A tryptophan on a β-strand marked the binding site on the target, a siderophore-interacting protein from Asaia, of which the sequence shown may be a single domain. The binder was a nanobody of 113 residues, numbered sequentially rather than by an antibody scheme. All structures and binding effects were model predictions, and experiments might show otherwise.

Target sequence: MGGPKASNIPHERLTSHLLIADDTGLPAIARTLEELSPEHSAVVVLDTQESDKTYPLTSRAWVDLFRCDRAAGQSLADLLRLVVLPATETLNVWIAAEIDTVRALRDHLVNEEAIPRNRIRAAGYWRRNTEAAGARVDD

Starting nanobody: DVQLVESGGGLVQPGGSLRLSCAASESDFSRYKMAWYRQGPGEQRELVAVITPLGLTYYADSVKGRFTISRDNAKNMVYLLMSNLRPEDTAVYYCNRRRSSPWGQGTQVTVSS

Backbone model:
């Protein structure tokens, strides 16, 4: 999957990963984890339903996993404030979530964590179960 | 650089309790998130708990409800109260403020009958 090359930083220097997903993005994050090398590390931050705890998240890399407590109403933004982030110099961020969640998380990481925009990649998914599908998440 | 010294480990029976301590040398300790990690034999280090400067906490699912992280900013200390210990909690326990910071020697916790 060759996305646009928006970053001027060589990818081989980005050995630390922050991977963020909700239910819609979980398979994409899982595939990314399987592709990481043993020399890499990842922090995975998930907002997924309880039944997804059995979804396989295998990796050769060193992985820390953070899960939202949905029973307590914890959002991804709340949980990100608790995450111990990798060093920014080698950091790659991948967000795979519903599109409005993607926008909010990118803004948080740039504005509150000072992560350069070119270190953040995102795949946004539309929520098809809302009325007037797509129209309410287009901005 | 910050020096972190873990202590309080030991041998305990299943169902027992231990309180681990982490002494930090840095005067700005109160500004950092602090975390406990553990590493079992032949395993990678895994996150156990996090506490923020304001006292918000996170726990790995495997320890939620049994472990309590706390901090004393006046003494530059972080604690991990471990209750209802199980054999699978056997590990070397480390505290750290960043995943990439130098690690201390850790403190061994062994849960065995």
């Amino acid at each position: 999957m060759g996305g646009p090359k928006a970053s001027n930083i060589p990818h081989e220097r980005l050995t630390s990963h922050l991977l963020i997903a909700d239910d819609t993005g979980l398979p994409a994050i899982a595939r990314t984890l399987e592709e990481l090398s043993p020399e890499h590390s990842a922090v995975v931050v998930l907002d997924t339903q309880e039944s997804d705890k059995t979804y396989p998240l295998t990796s050769r890399a060193w992985v820390d996993l953070f899960r939202c407590d949905r029973a307590a109403g914890q959002s991804l933004a709340d949980l990100l404030r608790l995450v111990v982030l990798p060093a920014t110099e080698t950091l790659n961020v991948w967000i795979a979530a519903e599109i409005d969640t993607v926008r909010a998380l990118r803004d948080h990481l740039v504005n509150e964590e000072a992560i350069p925009r070119n270190r953040i990649r995102a795949a946004g998914y539309w929520r098809r179960n809302t009325e007037a599908a797509g129209a309410r998440v287009d901005d | 650089d910050v020096q972190l010294v873990e202590s309080g480990g030991g041998l305990v029976q299943p169902g027992g309790s231990l309180r681990l301590s982490c002494a930090a040398s840095e005067s700005d300790f109160s500004r950092y998130k602090m975390a406990w990690y553990r590493q079992g034999p032949g395993e990678q280090r895994e996150l156990v708990a996090v506490i923020t400067p304001l006292g918000l906490t996170y726990y790995a699912d495997s320890v939620k409800g049994r472990f309590t992280i706390s901090r004393d900013n006046a003494k530059n200390m972080v604690y991990l109260l471990m209750s209802n210990l199980r054999p699978e909690d056997t590990a070397v326990y480390y505290c750290n403020r960043r995943r990439s910071s130098p690690w201390g020697q850790g403190t061994q916790v062994t849960v065995s009958s």

The target's Trp62 shared its strand with Asp64 and Phe66, and the site extended to a helix bearing Leu79 and Leu82 and the loop after it. In the starting model, the binder's Arg45 and Arg99 lay against Trp62, its CDR2 covered Phe66 and Leu82, and its Lys33 reached the end of the helix. Each trial edited the binder and was compared with the parent sequence, the best design up to that point.

Trial 1 introduced p.Leu56Ser, with which the binder was expected to bind about as tightly. Leu56 in CDR2 had packed against the target's Leu82, which the smaller serine only grazed. Elsewhere, the binder's Tyr37 and Trp103 gained contact with the target's Trp62. The leucine appeared dispensable, but the edit offered no advantage and was not retained.

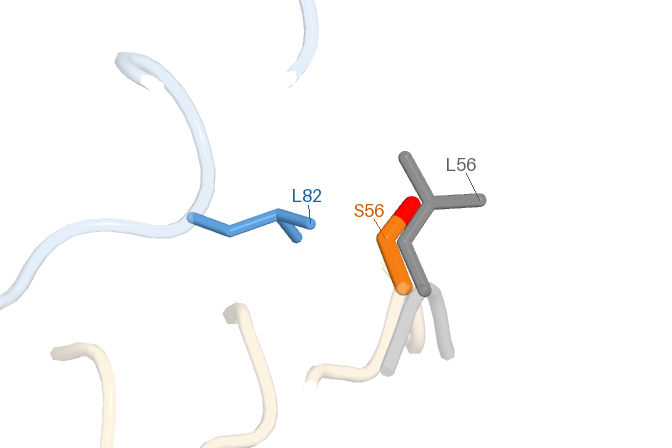
Close-up of p.Leu56Ser beside the target's Leu82, with the old side chain in gray, the new one in orange and target residues in blue. Here and below, any dashes link polar atoms that lie close in one sampled model; the discussion ignores those that don't recur across predictions.

When p.Leu56Ile + p.Arg99Tyr was applied in trial 2, predicted binding weakened greatly, and the binder could not be placed reliably. Arg99 in CDR3 had formed a salt bridge with the target's Asp64, packed on Trp62 and hydrogen-bonded to the backbone of Ala42 and Trp62. Uncharged tyrosine cannot form that bridge, a plausible cause, although a contribution from the branched Ile56 was not excluded.

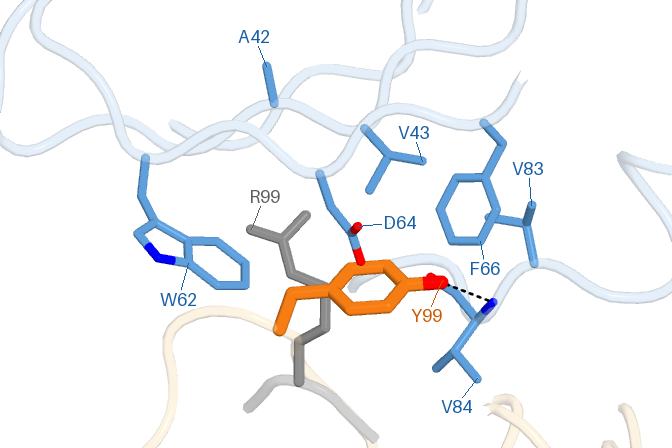
Close-up of p.Arg99Tyr with target residues including Ala42, Trp62 and Asp64.

In trial 3, there was reason to expect that p.Ser101Gly made binding stronger. Neither residue at this CDR3 position held a steady contact with the target, and the binder's Lys33 lost its packing on Leu82, so the contacts did not explain the gain. Glycine may have allowed the loop a more favorable backbone shape. The variant became the parent sequence.

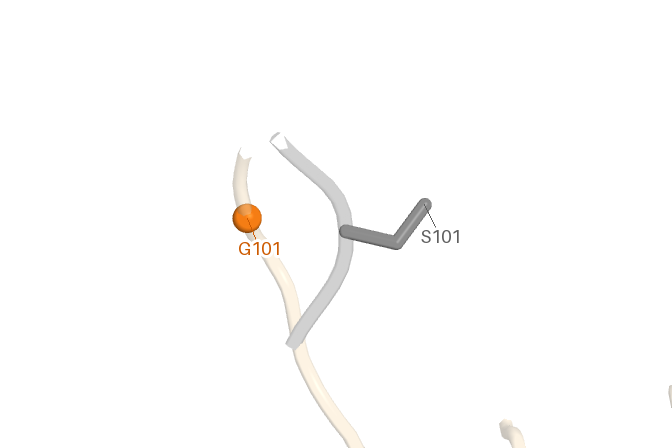
Close-up of p.Ser101Gly, with no target residue near enough to be drawn.

With p.Lys33Asp, in trial 4, the binder was expected to bind far less tightly, and no dependable complex emerged. In the parent sequence, Lys33 of CDR1 hydrogen-bonded to the backbone of the target's Arg81 and Val83, packed on Val83 and paired with Glu113. Backbone carbonyls near the end of a helix suit a positive donor. Aspartate is short and negative, and was probably repelled by both the carbonyls and Glu113.

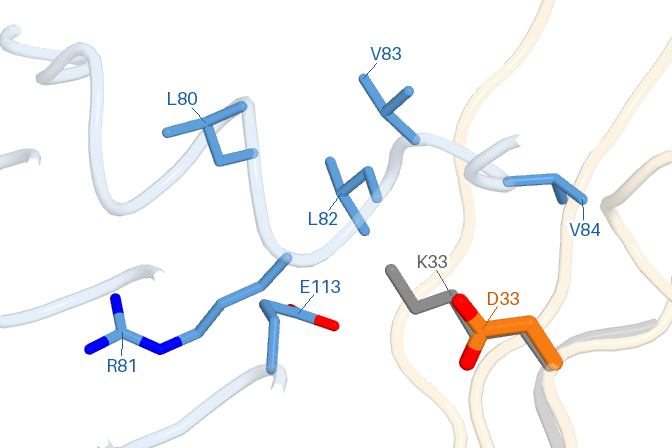
Close-up of p.Lys33Asp, overlaid on the parent pose, with the target's Arg81, Val83 and Glu113.

Trial 5 applied p.Arg99Glu, and modelled binding weakened sharply, leaving the binder's position uncertain. In this parent sequence, Arg99 hydrogen-bonded to the target's Ser41 and lay against Val43, Trp62 and Asp64, keeping its salt bridge to the last. Glutamate would set one carboxylate against another, which likely turned attraction into repulsion.

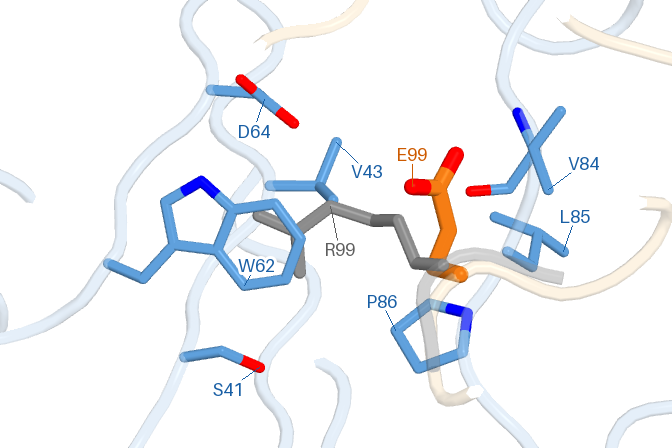
Close-up of p.Arg99Glu, overlaid on the parent pose, with the target's Ser41, Val43, Trp62 and Asp64.

Trial 6 gave reason to expect that p.Thr52Arg + p.Leu56Phe made binding much weaker, with no credible binding mode. The binder's Thr52 had only brushed the target's Arg81 and Leu82, and Leu56 had brushed Leu82. Both replacements were bulkier and may have crowded CDR2 against the helix, while Arg52 also brought positive charge near Arg81. Their effects could not be separated.

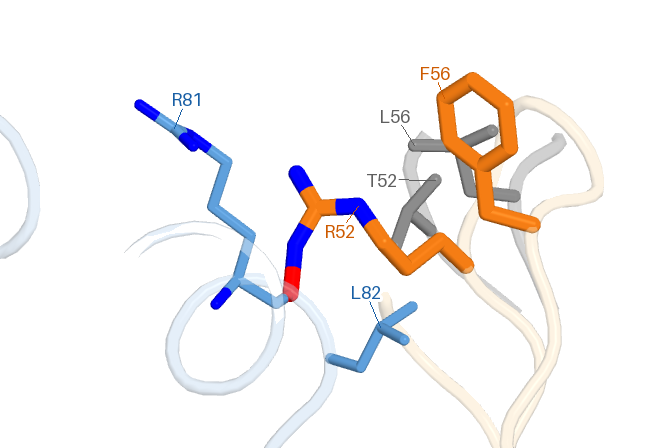
Close-up of p.Thr52Arg + p.Leu56Phe with the target's Arg81 and Leu82.

With p.Lys33Tyr, trial 7 predicted far looser binding and produced no settled complex. Tyrosine can donate a hydrogen bond, but its rigid, neutral ring was unlikely to reproduce the lysine's bonds to the target's Arg81 and Val83 backbone, and could not form the salt bridge to Glu113. Avoiding negative charge at this position therefore seemed insufficient.

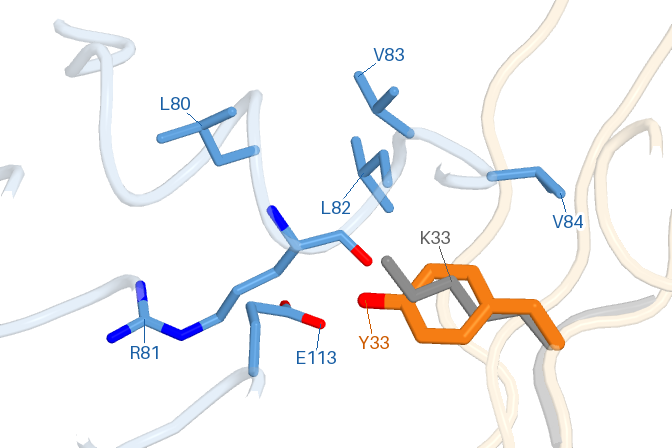
Close-up of p.Lys33Tyr, overlaid on the parent pose, with the target's Arg81, Val83 and Glu113.

When p.Ala35Pro + p.Val50Glu was applied in trial 8, computed binding fell steeply and the pose became unreliable. The binder's Val50 in CDR2 had packed on the target's Val84, which Ala35 in CDR1 touched lightly. Glutamate would place a charge against a nonpolar side chain, and proline could distort the nanobody's backbone. Either might have been responsible.

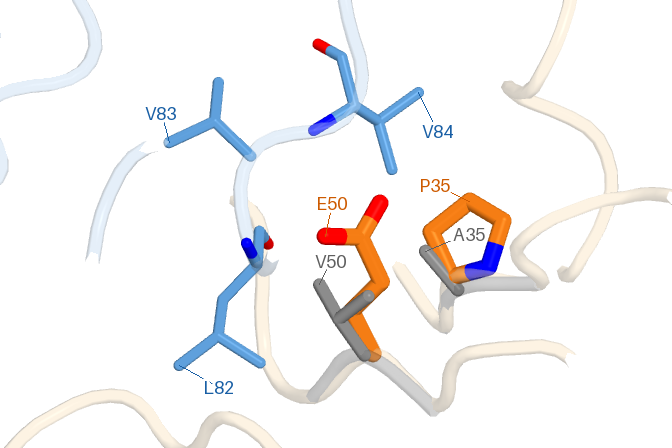
Close-up of p.Ala35Pro + p.Val50Glu, overlaid on the parent pose, with the target's Leu82, Val83 and Val84.

In trial 9, p.Tyr58Val + p.Arg98Ser was expected to make binding much weaker, and no trustworthy placement was found. The ring of Tyr58 in CDR2 had covered the target's Phe66, Leu79 and Leu82, a hydrophobic patch probably too broad for valine. Arg98 in CDR3 had merely grazed Val84, but its replacement could also have contributed.

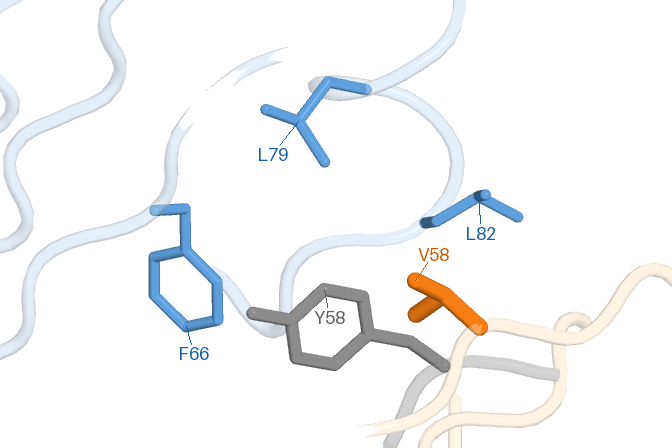
Close-up of p.Tyr58Val with the target's Phe66, Leu79 and Leu82.

With p.Val50Met, in trial 10, the binder was expected to bind far less tightly and had no well-defined position on the target. Methionine preserved the nonpolar character with which Val50 had met the target's Val84, but is longer and unbranched. The result suggested that this position required a compact shape as well as hydrophobicity.

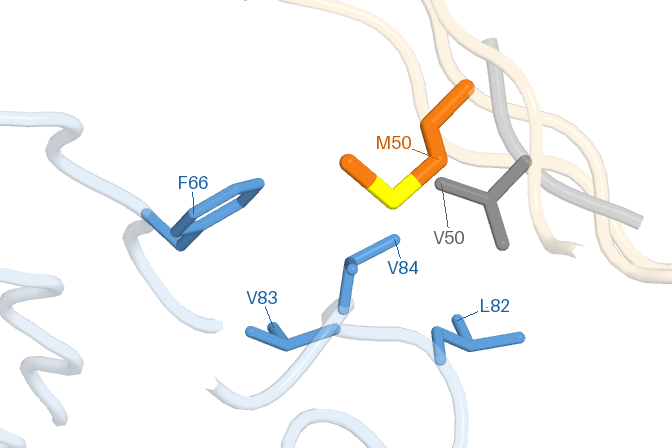
Close-up of p.Val50Met with the target's Phe66, Leu82, Val83 and Val84.

When trial 11 applied p.Lys33Gln + p.Thr57Tyr, predicted binding dropped severely, without a convincing complex. Glutamine can donate hydrogen bonds but lacks the reach and charge that Lys33 had offered the target's backbone and Glu113. The binder's Thr57 in CDR2 had only skimmed Leu82. Loss of the lysine fitted the earlier trials at position 33, although the added tyrosine was not tested alone.

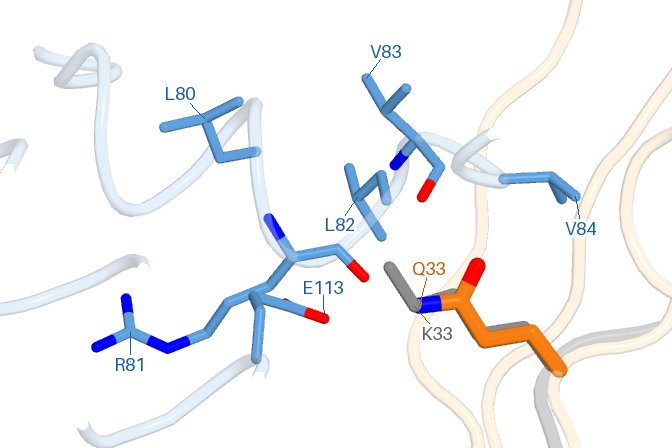
Close-up of p.Lys33Gln, overlaid on the parent pose, with the target's Arg81, Val83 and Glu113.

In trial 12, there was reason to expect that p.Thr57Gln + p.Arg99Lys made binding much weaker. Gln57 grazed the target's Leu82 as threonine had. Lys99 kept the salt bridge to Asp64 and the packing on Val43 and Trp62, while exchanging the hydrogen bond to Ser41 for one to the Trp62 backbone. These modest differences did not explain so large a loss. Arginine's flat guanidinium group may have suited the site better than an amine, but Gln57 could not be ruled out.

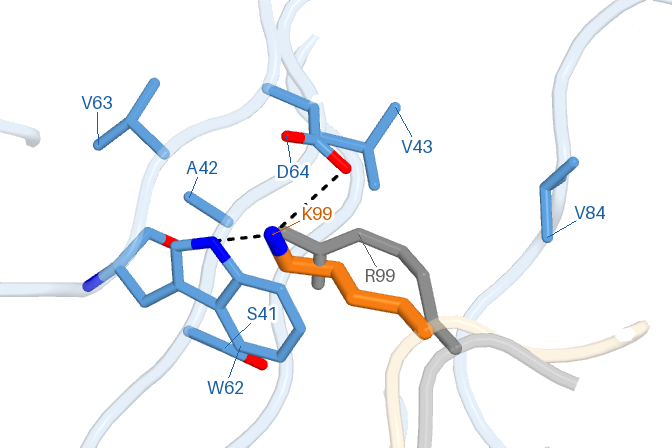
Close-up of p.Arg99Lys with target residues including Ser41, Val43, Trp62 and Asp64.

With p.Arg98Glu, in trial 13, the binder was expected to bind less tightly. The arginine's marginal contact with the target's Val84 disappeared, while the binder's Lys33 regained packing on Leu82. So small a change in contacts left the decline unexplained, though the charge reversal may have altered how CDR3 sat.

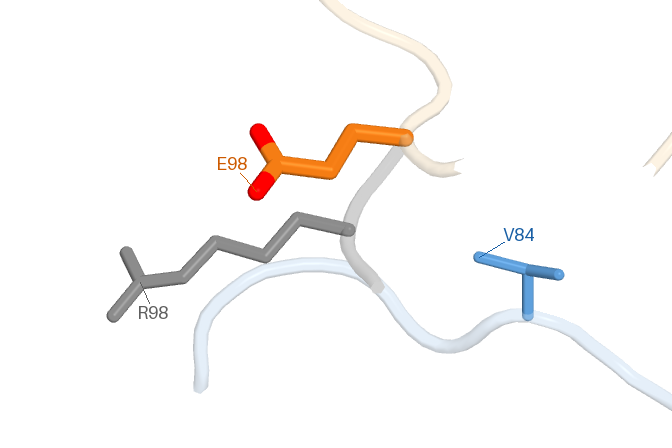
Close-up of p.Arg98Glu with the target's Val84.

When p.Leu56Ser + p.Ser100Glu was applied in trial 14, predicted binding strengthened. Ser100 in CDR3 had made no lasting contact, whereas the longer glutamate packed on the target's Pro86 and Ala87 and hydrogen-bonded to the Ala87 backbone. The binder's Arg99 also gained contact with Pro86, and Lys33 with Leu82. Position 56 touched Leu82 only lightly before and after. Because p.Leu56Ser alone had been neutral in an earlier parent sequence, Glu100 was the likelier source of the gain. Both edits were carried forward.

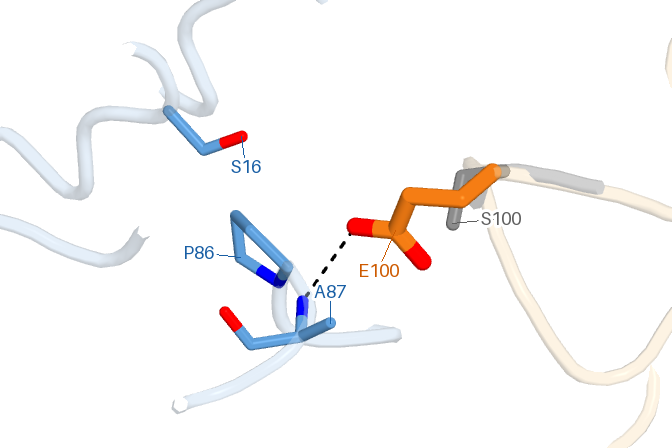
Close-up of p.Ser100Glu with the target's Ser16, Pro86 and Ala87.

Trial 15 gave reason to expect that p.Thr52Phe + p.Arg99Ile made binding far weaker, and the binder could not be positioned with confidence. Thr52 had packed on the target's Leu82, where phenylalanine may have been too large. Arg99 had lain against Val43, Trp62 and Pro86 while pairing with Asp64, whose charge isoleucine could not balance. Neither edit could be singled out.

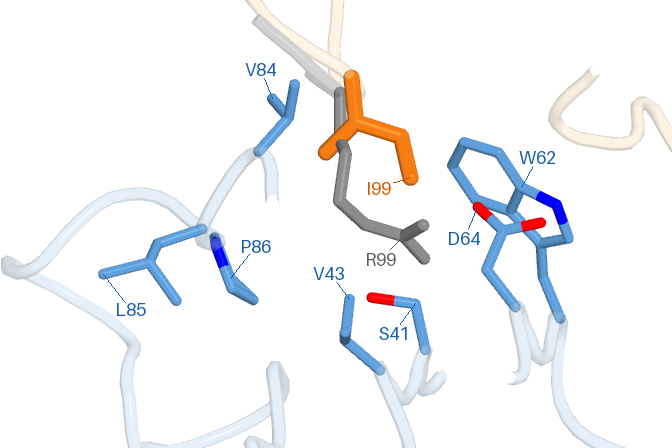
Close-up of p.Arg99Ile, overlaid on the parent pose, with target residues including Val43, Trp62, Asp64 and Pro86.

The best design came from trial 14 and carried p.Leu56Ser + p.Ser100Glu + p.Ser101Gly. It was predicted to bind far better than the starting nanobody, with moderate confidence in the modelled interface.

Final nanobody: DVQLVESGGGLVQPGGSLRLSCAASESDFSRYKMAWYRQGPGEQRELVAVITPLGSTYYADSVKGRFTISRDNAKNMVYLLMSNLRPEDTAVYYCNRRREGPWGQGTQVTVSS

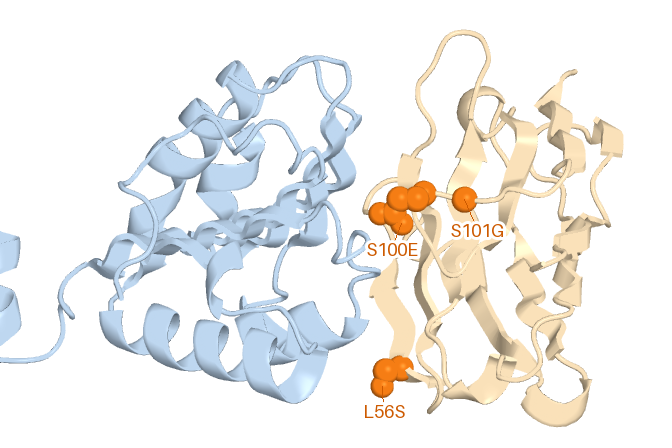
The whole final complex, with the target in pale blue, the binder in pale orange and side chains that differ from the start as orange spheres.

Overall, the predictions favored a binder with two long, positive side chains: Lys33 against the backbone of the target's Arg81 and Val83, and Arg99 across Trp62 and paired with Asp64. Between these sites they favored a compact, nonpolar Val50 on the target's Val84 and, on less direct evidence, an aromatic Tyr58 over Phe66, Leu79 and Leu82 and a small Thr52 beside Leu82. Position 56 tolerated a small polar residue. In CDR3, they favored a glutamate at position 100 reaching the target's Pro86 and Ala87, followed by glycine.

The binder's framework also contributed, although it was never edited: Tyr37, Gln44 and Arg45 met the target's Trp62, Leu47 met Asp64 and Phe66, and Asp61 paired with Lys53. The predictions argued against negative charge at binder positions 33, 98 and 99, against replacing Lys33 or Arg99 with any of the residues tried, and against added bulk at position 50 and probably 52.